The target is a cupin domain-containing protein from Hyphomicrobiales: MSDRKTVEEQIMLMKKIEESRADTLWFGNTAVSILVSSADSADGVAIIEHHVPYGDGPPLHIHHSEDEIFYAISGEVLLEVAGVSRTLRAGDCVNAPKGVPHRFRVVSPEGARWLTVTRGADFETMVRTVSRVPTHAGLPTAAAPTPEMIEALTAACARNQIDIVGPPLMG

The starting binder is a nanobody (VHH): QLQLVESGGGLVQAGGSLRLSCTASGSAFGMGWFRQGPGKEREFVAYINWYTGNTYYADSVKGRFTISRDNAKNTLYLQMNSLKSEDTAVYYCAALLGFSPLDYVWGKGTRVTVSS

Computed backbone of the complex, before any changes:
């Protein structure tokens, strides 16, 4: 009985893992893949892979409830945490602690990829709330947000304890 | 396209006060003020989140400048007190429309000159 249930649970976990990797969304002009959902992690950990085009990056912001750990996969990302800048390259890992302002900008012409690791549901929920289903593989066509998208992003950040506190990194 | 119209710039004596205004034609995620002094790069001054009302300031202006908003009029304000010669610049209103630097909309600017 318990052995069969354990095997079935592992099979269902593997199916969830496959579905999570297929769970690619367009978040603004970026693509994100939720590799581990906080809802499926017993410790509430989320892992999201980001594919971000050259020159893109968020404005200065604070996550009040969650550390945001960056692990770089490819490309170059200029990351500023608490006013101190460094360029992340493949294999670099940096924590942007909760309560500390940060922003970044992709500075490699080919774009960049990285993982974010968070504990809790706030960042993942914000991303899911404002993202859309891709109509093709890869990055979306770059477009300015509509007024409705702006309002949704504003509300989703506020509901998930993310405070926008300054400009993006200007290039 | 969102349009931003600044006003309130002028000549003021050091130690004086000035209030800048910026009227937006539409919605923004947040709005802020930047400034560019002669021969210098544009620098951040102050920001307000349009939904929460939370504010953030450059260290050089903390305690002297106050950013505020009037949601009903879609108008952003910058109250500048205890002005210094270093505050001389063209002040730009800016609106953040999304998570991309390309989604930042700028006004034409209003000049502030602080004389000794």
């Amino acid at each position: 009985m318990s052995d069969r249930k354990t095997v079935e649970e592992q099979i269902m976990l593997m199916k969830k893992i496959e579905e999570s990797r297929a769970d690619t969304l367009w978040f603004g002009n970026t693509a994100v893949s939720i590799l581990v959902s906080s809802a499926d992690s017993a410790d509430g950990v989320a892992i999201i892979e980001h594919h971000v085009p050259y020159g893109d990056g968020p404005p200065l912001h604070i996550h009040h409830s969650e550390d945001e750990i960056f692990y770089a996969i490819s490309g170059e990302v200029l990351l500023e945490v608490a006013g101190v800048s460094r360029t992340l390259r493949a294999g670099d890992c940096v924590n942007a602690p909760k309560g500390v302002p940060h922003r970044f900008r992709v500075v490699s012409p080919e774009g960049a990829r990285w993982l974010t690791v968070t504990r809790g549901a706030d960042f993942e929920t914000m991303v899911r709330t404002v993202s859309r289903v891709p109509t093709h593989a890869g990055l979306p066509t770059a477009a300015a947000p509509t007024p409705e998208m702006i309002e949704a992003l504003t509300a989703a950040c506020a509901r998930n304890q993310i405070d926008i506190v300054g400009p993006p990194l200007m290039g | 396209q969102l349009q931003l119209v600044e006003s309130g710039g002028g000549l003021v004596q050091a130690g004086g006060s000035l209030r800048l205004s910026c009227t937006a034609s539409g919605s923004a995620f947040g709005m802020g003020w930047f400034r560019q002094g002669p021969g210098k790069e544009r620098e951040f001054v102050a920001y307000i989140n349009w939904y929460t009302g939370n504010t953030y300031y450059a260290d050089s202006v903390k305690g002297r400048f106050t950013i505020s908003r009037d949601n009903a009029k879609n108008t952003l304000y910058l109250q500048m007190n205890s002005l210094k010669s270093e505050d001389t610049a063209v002040y730009y209103c800016a609106a953040l429309l999304g998570f991309s630097p390309l989604d930042y909309v700028w006004g034409k600017g209003t000049r502030v000159t602080v004389s000794s």

The site includes a target loop around Asp56, a helix bearing Ile150 and Leu153, and a strand and loop running from Ile162 to Met170. Residues are numbered sequentially along each chain, not by an antibody scheme. Every structure and every effect on binding described here is computed, and none is measured.

## Glutamate at 104

What does Y104E do in CDR3, the nanobody's third binding loop? It makes the variant less likely to bind, by the model. Binder Tyr104 lies against the target's Pro167, Pro168 and Met170, whereas the glutamate variant cannot be placed with confidence. A negative charge may be unwelcome beside that nonpolar patch. The starting sequence remains the working design.

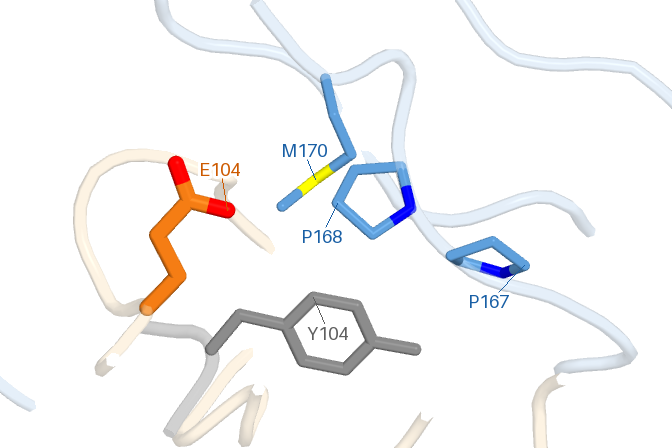
Y104E is shown with the old side chain in gray, the new one in orange, and target Pro167, Pro168 and Met170 in blue. Throughout, dashed lines are the polar contacts of just the one model drawn; the description keeps to bonds found in a majority of the models.

## Branched side chains at 96 and 99

How does L96V+F99I fare in the same loop? Predicted affinity decreases. Binder Leu96 touches target Pro59 and Pro168, while binder Phe99 reaches target Phe27, Pro59, Leu153 and Ile164. The variant has no reliable pose. Both replacements are hydrophobic, but they are smaller and branch nearer the backbone, so they may fall short of these partners. Either could be responsible, and neither is kept.

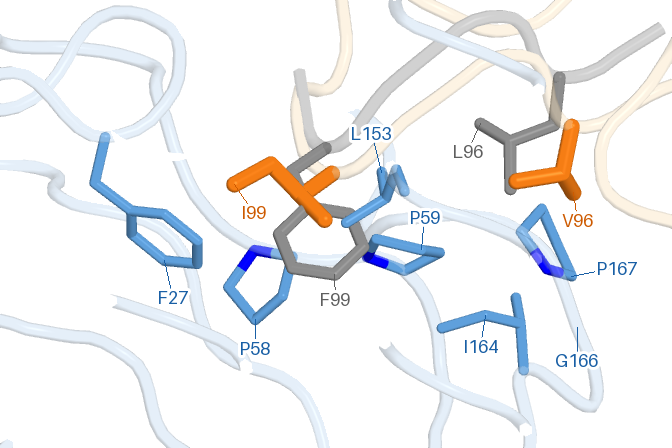
L96V+F99I is shown among target Phe27, Pro59, Leu153 and Ile164.

## Isoleucine at 54

What happens when N54I makes a polar CDR2 residue hydrophobic? Predicted affinity increases, and the mutation enters the working design. Binder Asn54 hydrogen-bonds to target Asp163, whereas isoleucine rests against target Val165. Elsewhere, binder Phe99 picks up target Ile150, and binder Leu102 picks up target Asp56. A hydrogen bond has to compete with water, so covering a nonpolar side chain may be worth more here.

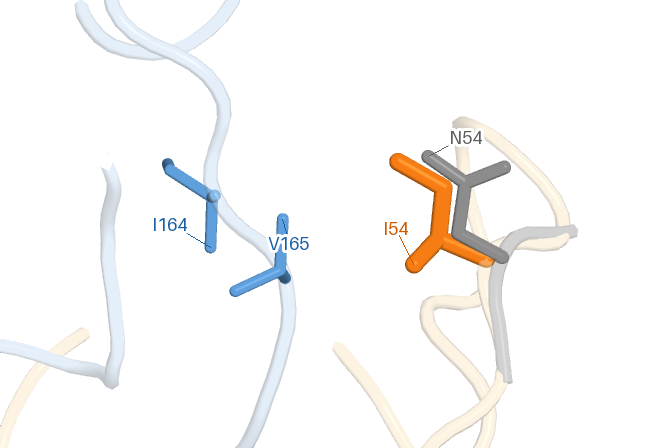
N54I appears beside target Ile164 and Val165, with the old binder laid onto the new pose.

## Alanine at 101

And if P101A takes the proline out of CDR3? By the model, this variant is more likely to bind, and it becomes the working design. Binder Pro101 touches target Gly57, Arg105, Pro168 and Leu169. Alanine keeps the Pro168 contact and uses its backbone to hydrogen-bond with target Asp56 and the backbone of Gly57. Proline lacks an amide hydrogen and restricts the chain, so its removal plausibly lets the two loops pair.

Other contacts shift too. Binder Phe29 gains target Leu153 and Thr154, and binder Tyr47 gains target Val165, while binder Phe99 loses target Ile150.

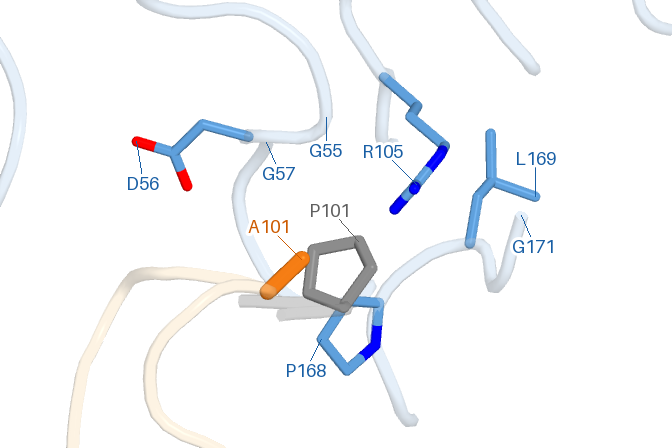
P101A is shown with target Asp56, Gly57, Arg105, Pro168 and Leu169.

## Arginine at 47

What follows from Y47R, in the framework just before CDR2? The variant is far less likely to bind, by the model, so tyrosine stays. Binder Tyr47 covers target Val165, Gly166 and Pro167, and with arginine no dependable complex emerges. Glycine leaves the strand's backbone accessible, and a flat ring probably suits that surface better than a flexible, charged chain.

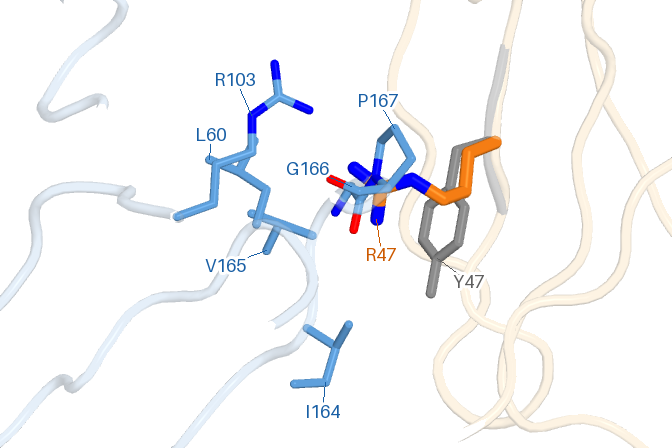
Y47R is laid onto the earlier design's pose, near target Arg103, Val165, Gly166 and Pro167.

## Leucine at 54, phenylalanine at 103

Where does I54L+D103F, spanning CDR2 and CDR3, take the design? Predicted affinity decreases sharply, and both mutations are dropped. In the working design, binder Ile54 contacts target Asp163 and Val165; leucine only grazes target Ile164 and Val165. Binder Asp103 hydrogen-bonds to target Asn29 and touches Pro145, while phenylalanine lies along target Ala142, Ala143 and Ala144 instead. Binder Tyr56 also loses target Gly166, and binder Leu102 loses target Asn29. The new nonpolar contacts apparently cannot repay these losses, though each mutation's share is unknown.

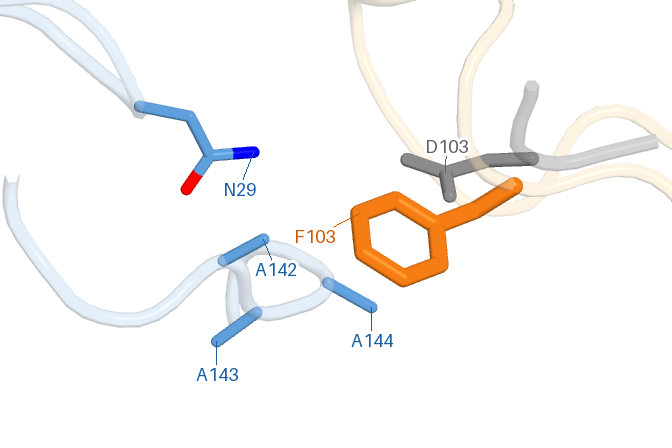
D103F appears with target Asn29 and Ala142 through Ala144, the old binder laid onto the new pose.

## Isoleucine at 97, glutamate at 102

What about replacing two CDR3 leucines through L97I+L102E? The model finds this variant much less likely to bind, and both leucines stay. Binder Leu97 sits against target Pro145 and Ile150, and binder Leu102 against target Asn29, Gly55 and Asp56. The variant's placement is too uncertain to yield contacts. Repulsion between the glutamate and target Asp56 is a reasonable suspicion, but the altered branching at 97 could also matter.

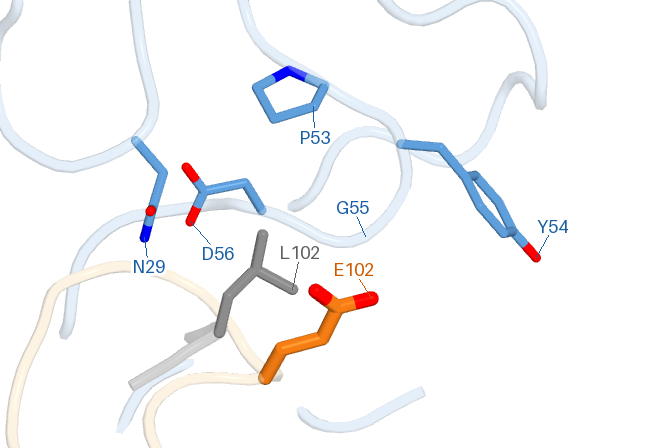
L102E is laid onto the earlier design's pose beside target Asn29, Gly55 and Asp56.

## Methionine at 101

How does a longer side chain, A101M, compare? Binding becomes far less likely, by the model, and alanine is retained. Binder Ala101 bonds through its backbone to target Asp56 and Gly57 and touches Pro168, but the methionine variant finds no convincing pose. Backbone pairing needs a close approach, which extra bulk may hinder.

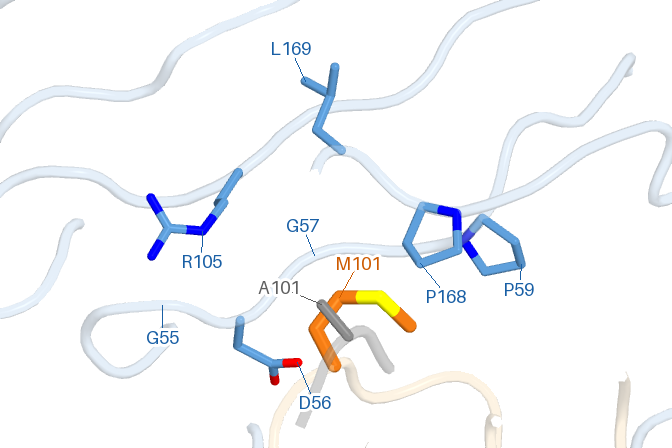
A101M is shown near target Asp56, Gly57, Arg105 and Pro168.

## Tryptophan at 99

What does a larger ring, F99W, do in CDR3? Predicted affinity increases greatly, and the working design takes the mutation. Binder Phe99 already contacts target Phe27, Pro58, Pro59, His61, Leu153 and Ile164. Tryptophan keeps them all and also reaches target Met126, Cys157 and Ile162. The likely explanation is a largely hydrophobic pocket that phenylalanine fills only in part.

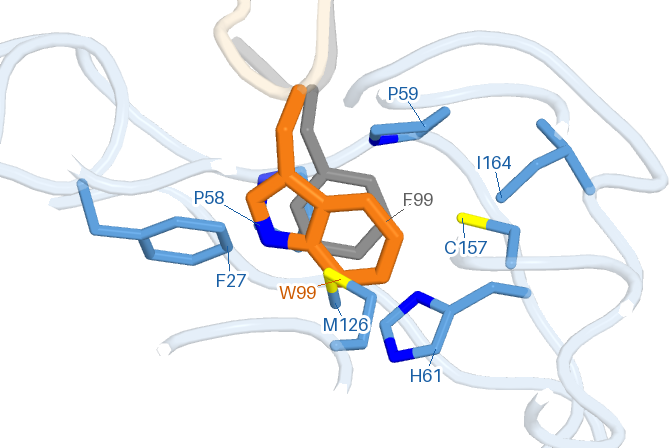
F99W is shown among target Phe27, His61, Met126, Cys157 and Ile164.

## Serine at 103

What comes of D103S, which removes a charge but stays polar? There is a large decrease in predicted affinity, so aspartate remains. Binder Asp103 hydrogen-bonds to target Asn29 and leans on Pro145, while serine hardly reaches either. A new contact between binder Ala101 and target Asp56 does not compensate. Both serine and the earlier phenylalanine give up the bond to Asn29, which suggests that the carboxylate's reach and hydrogen bonding matter.

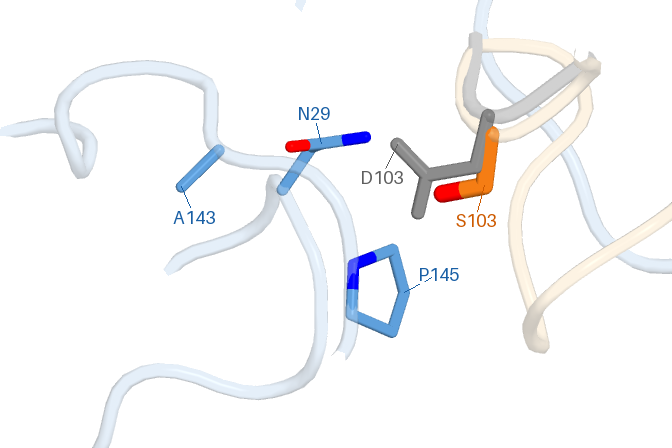
D103S appears beside target Asn29, Ala143 and Pro145.

## Isoleucine at 27, phenylalanine at 56

What if S27I+Y56F makes CDR1 and CDR2 more hydrophobic? Predicted affinity is about the same, and the working design stands. Binder Ser27 just brushes target Ile150, whereas isoleucine contacts target Pro147, Ile150 and Glu151. At binder position 56, either ring meets target Leu60, Gly166 and Pro167, so the hydroxyl looks dispensable. The contacts do not explain why the added packing brings no net gain.

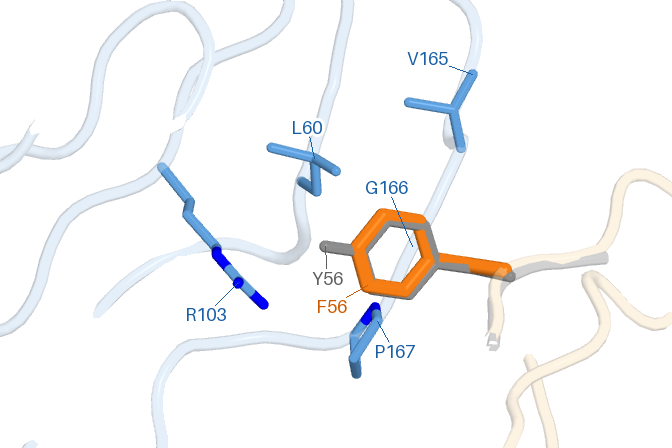
Y56F is shown with target Leu60, Gly166 and Pro167.

## Lysine at 104

How does a positive charge, Y104K, behave? Predicted affinity holds roughly steady, and the mutation is not carried forward. Binder Tyr104 contacts target Pro168 and Met170, which lysine only skims. Meanwhile binder Ser100 gains target Asn29, and binder Trp99 loses target Pro59. The ring seems unnecessary in this design, so glutamate's earlier result may reflect its negative charge, although the surrounding sequence differs.

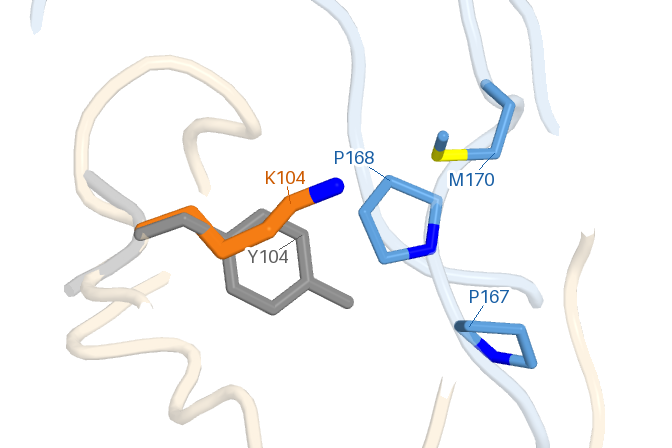
Y104K appears next to target Pro167, Pro168 and Met170.

## Phenylalanine at 27, isoleucine at 101

What is the effect of enlarging two residues with S27F+A101I? Predicted affinity decreases steeply, and neither mutation is kept. Binder Phe27, like serine, scarcely meets target Ile150. Binder Ile101 preserves the backbone bonds to target Asp56 and Gly57 and the Pro168 contact, and adds packing against Asp56 and Met170. Yet binder Ile54, Tyr56 and Leu96 lose target Val165, Gly166 and Pro168, respectively. Bulk at 101 may lever the binder away from that stretch, which would agree with A101M, but S27F cannot be excluded.

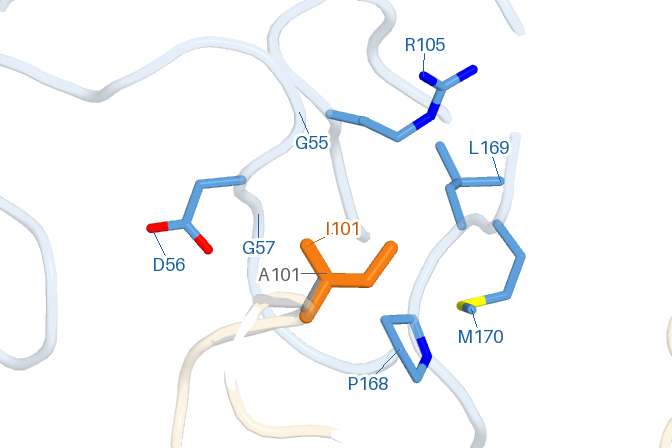
A101I is shown among target Asp56, Gly57, Pro168 and Met170.

## Leucine at 29, threonine at 104

And when F29L+Y104T removes a ring from both CDR1 and CDR3? Predicted affinity increases, and both mutations join the working design. Binder Leu29 keeps phenylalanine's contacts with target Leu153 and Ile164 and trades Thr154 for Ile150. Binder Thr104 retains target Met170 but gives up Pro168. In addition, binder Ser27 gains target Pro147, and binder Tyr51 gains target Ile150. The nanobody may sit better against the target helix, though the credit belongs to the pair.

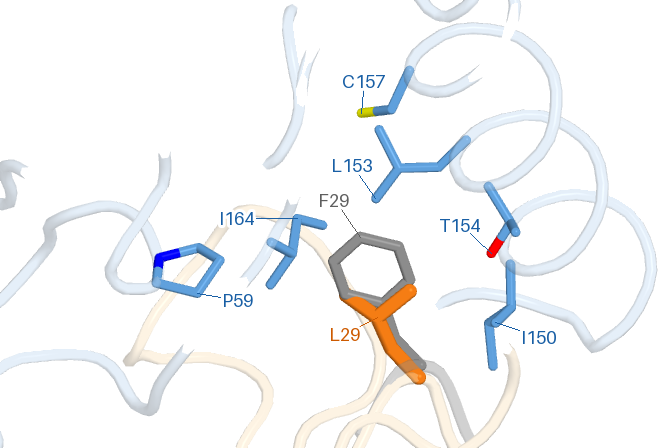
F29L appears with target Ile150, Leu153, Thr154 and Ile164.

## Serine at 55

What does T55S, the removal of a methyl group in CDR2, amount to? Predicted affinity is essentially unchanged, and threonine stays. Binder Thr55 makes only glancing contact with target Val165, and serine has no consistent partner. There is probably little at stake so near the edge of the interface.

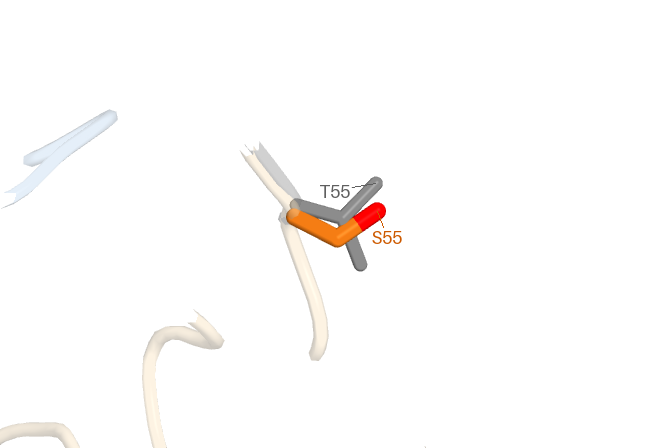
T55S is shown with no target residue close enough to be drawn.

## Methionine at 99, lysine at 102

How does CDR3 respond to W99M+L102K? Predicted affinity decreases by a wide margin, and the variant is set aside. Of the target residues surrounding binder Trp99, methionine reaches only Pro58, Pro59 and Leu153. Binder Lys102 keeps leucine's contact with target Gly55 and hydrogen-bonds to the backbone of target Tyr54, but loses Asp56.

The hydrogen bonds from binder Ser100 to target Asn29 and from binder Ala101 to target Asp56 also vanish, as does binder Ser27's contact with target Pro147. An underfilled pocket and disturbed loop pairing may both contribute, and this variant cannot separate them.

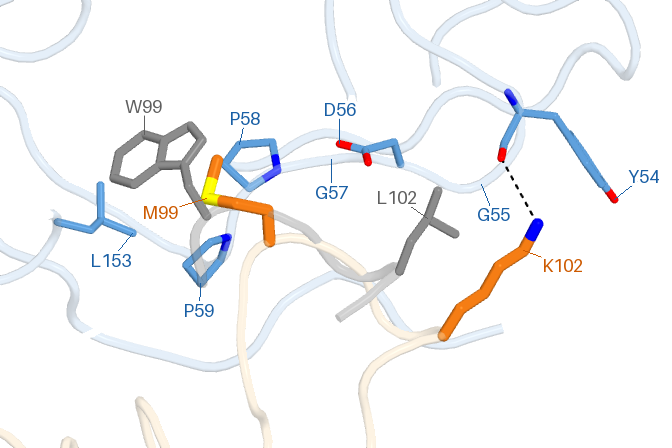
W99M+L102K is shown with target Tyr54 through Pro59 and Leu153.

## What the target asks of a binder

The best design in the series carries F29L+N54I+W99 in place of Phe99, together with P101A+Y104T. By the model it is far more likely to bind than the start, and its interface is predicted with confidence.

Its sequence is: QLQLVESGGGLVQAGGSLRLSCTASGSALGMGWFRQGPGKEREFVAYINWYTGITYYADSVKGRFTISRDNAKNTLYLQMNSLKSEDTAVYYCAALLGWSALDTVWGKGTRVTVSS

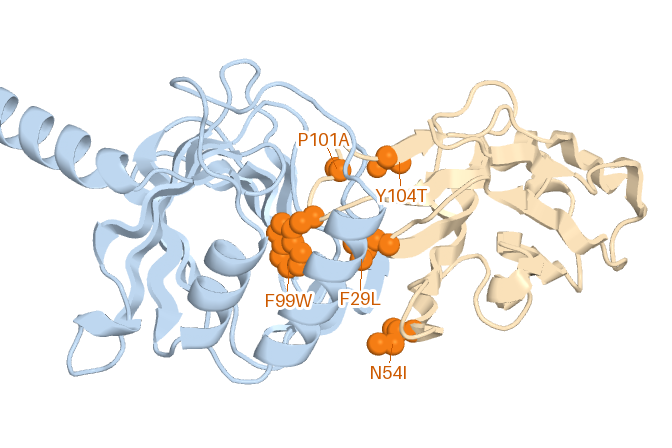
The whole final complex is shown with the target in pale blue, the binder in pale orange, and the side chains that differ from the start as orange spheres.

The predictions favor a large aromatic side chain at binder position 99, where tryptophan fills the pocket lined by target Phe27, Met126, Cys157 and their neighbors. They also favor a polar network beside it: a small residue at binder 101 with its backbone free to bond to target Asp56 and Gly57, and aspartate at binder 103 to join binder Ser100 in bonding to target Asn29.

Along the target strand from Val165 to Pro167, the model favors nonpolar cover from binder Tyr47, Ile54 and a ring at 56. Binder Leu29, facing the target helix, and binder Thr104 are favored as a pair. Binder leucines 96, 97 and 102 seem worth keeping, though each is changed only alongside another mutation, while binder position 55 accepts serine or threonine.

The predictions argue against shrinking binder residue 99, putting proline or a bulky side chain at 101, giving up the hydrogen bond at 103, and placing arginine at 47 or glutamate at 104. A new contact is not enough in itself: the modelled interface benefits when a side chain fits and leaves the pocket, the loop pairing and the strand contacts intact.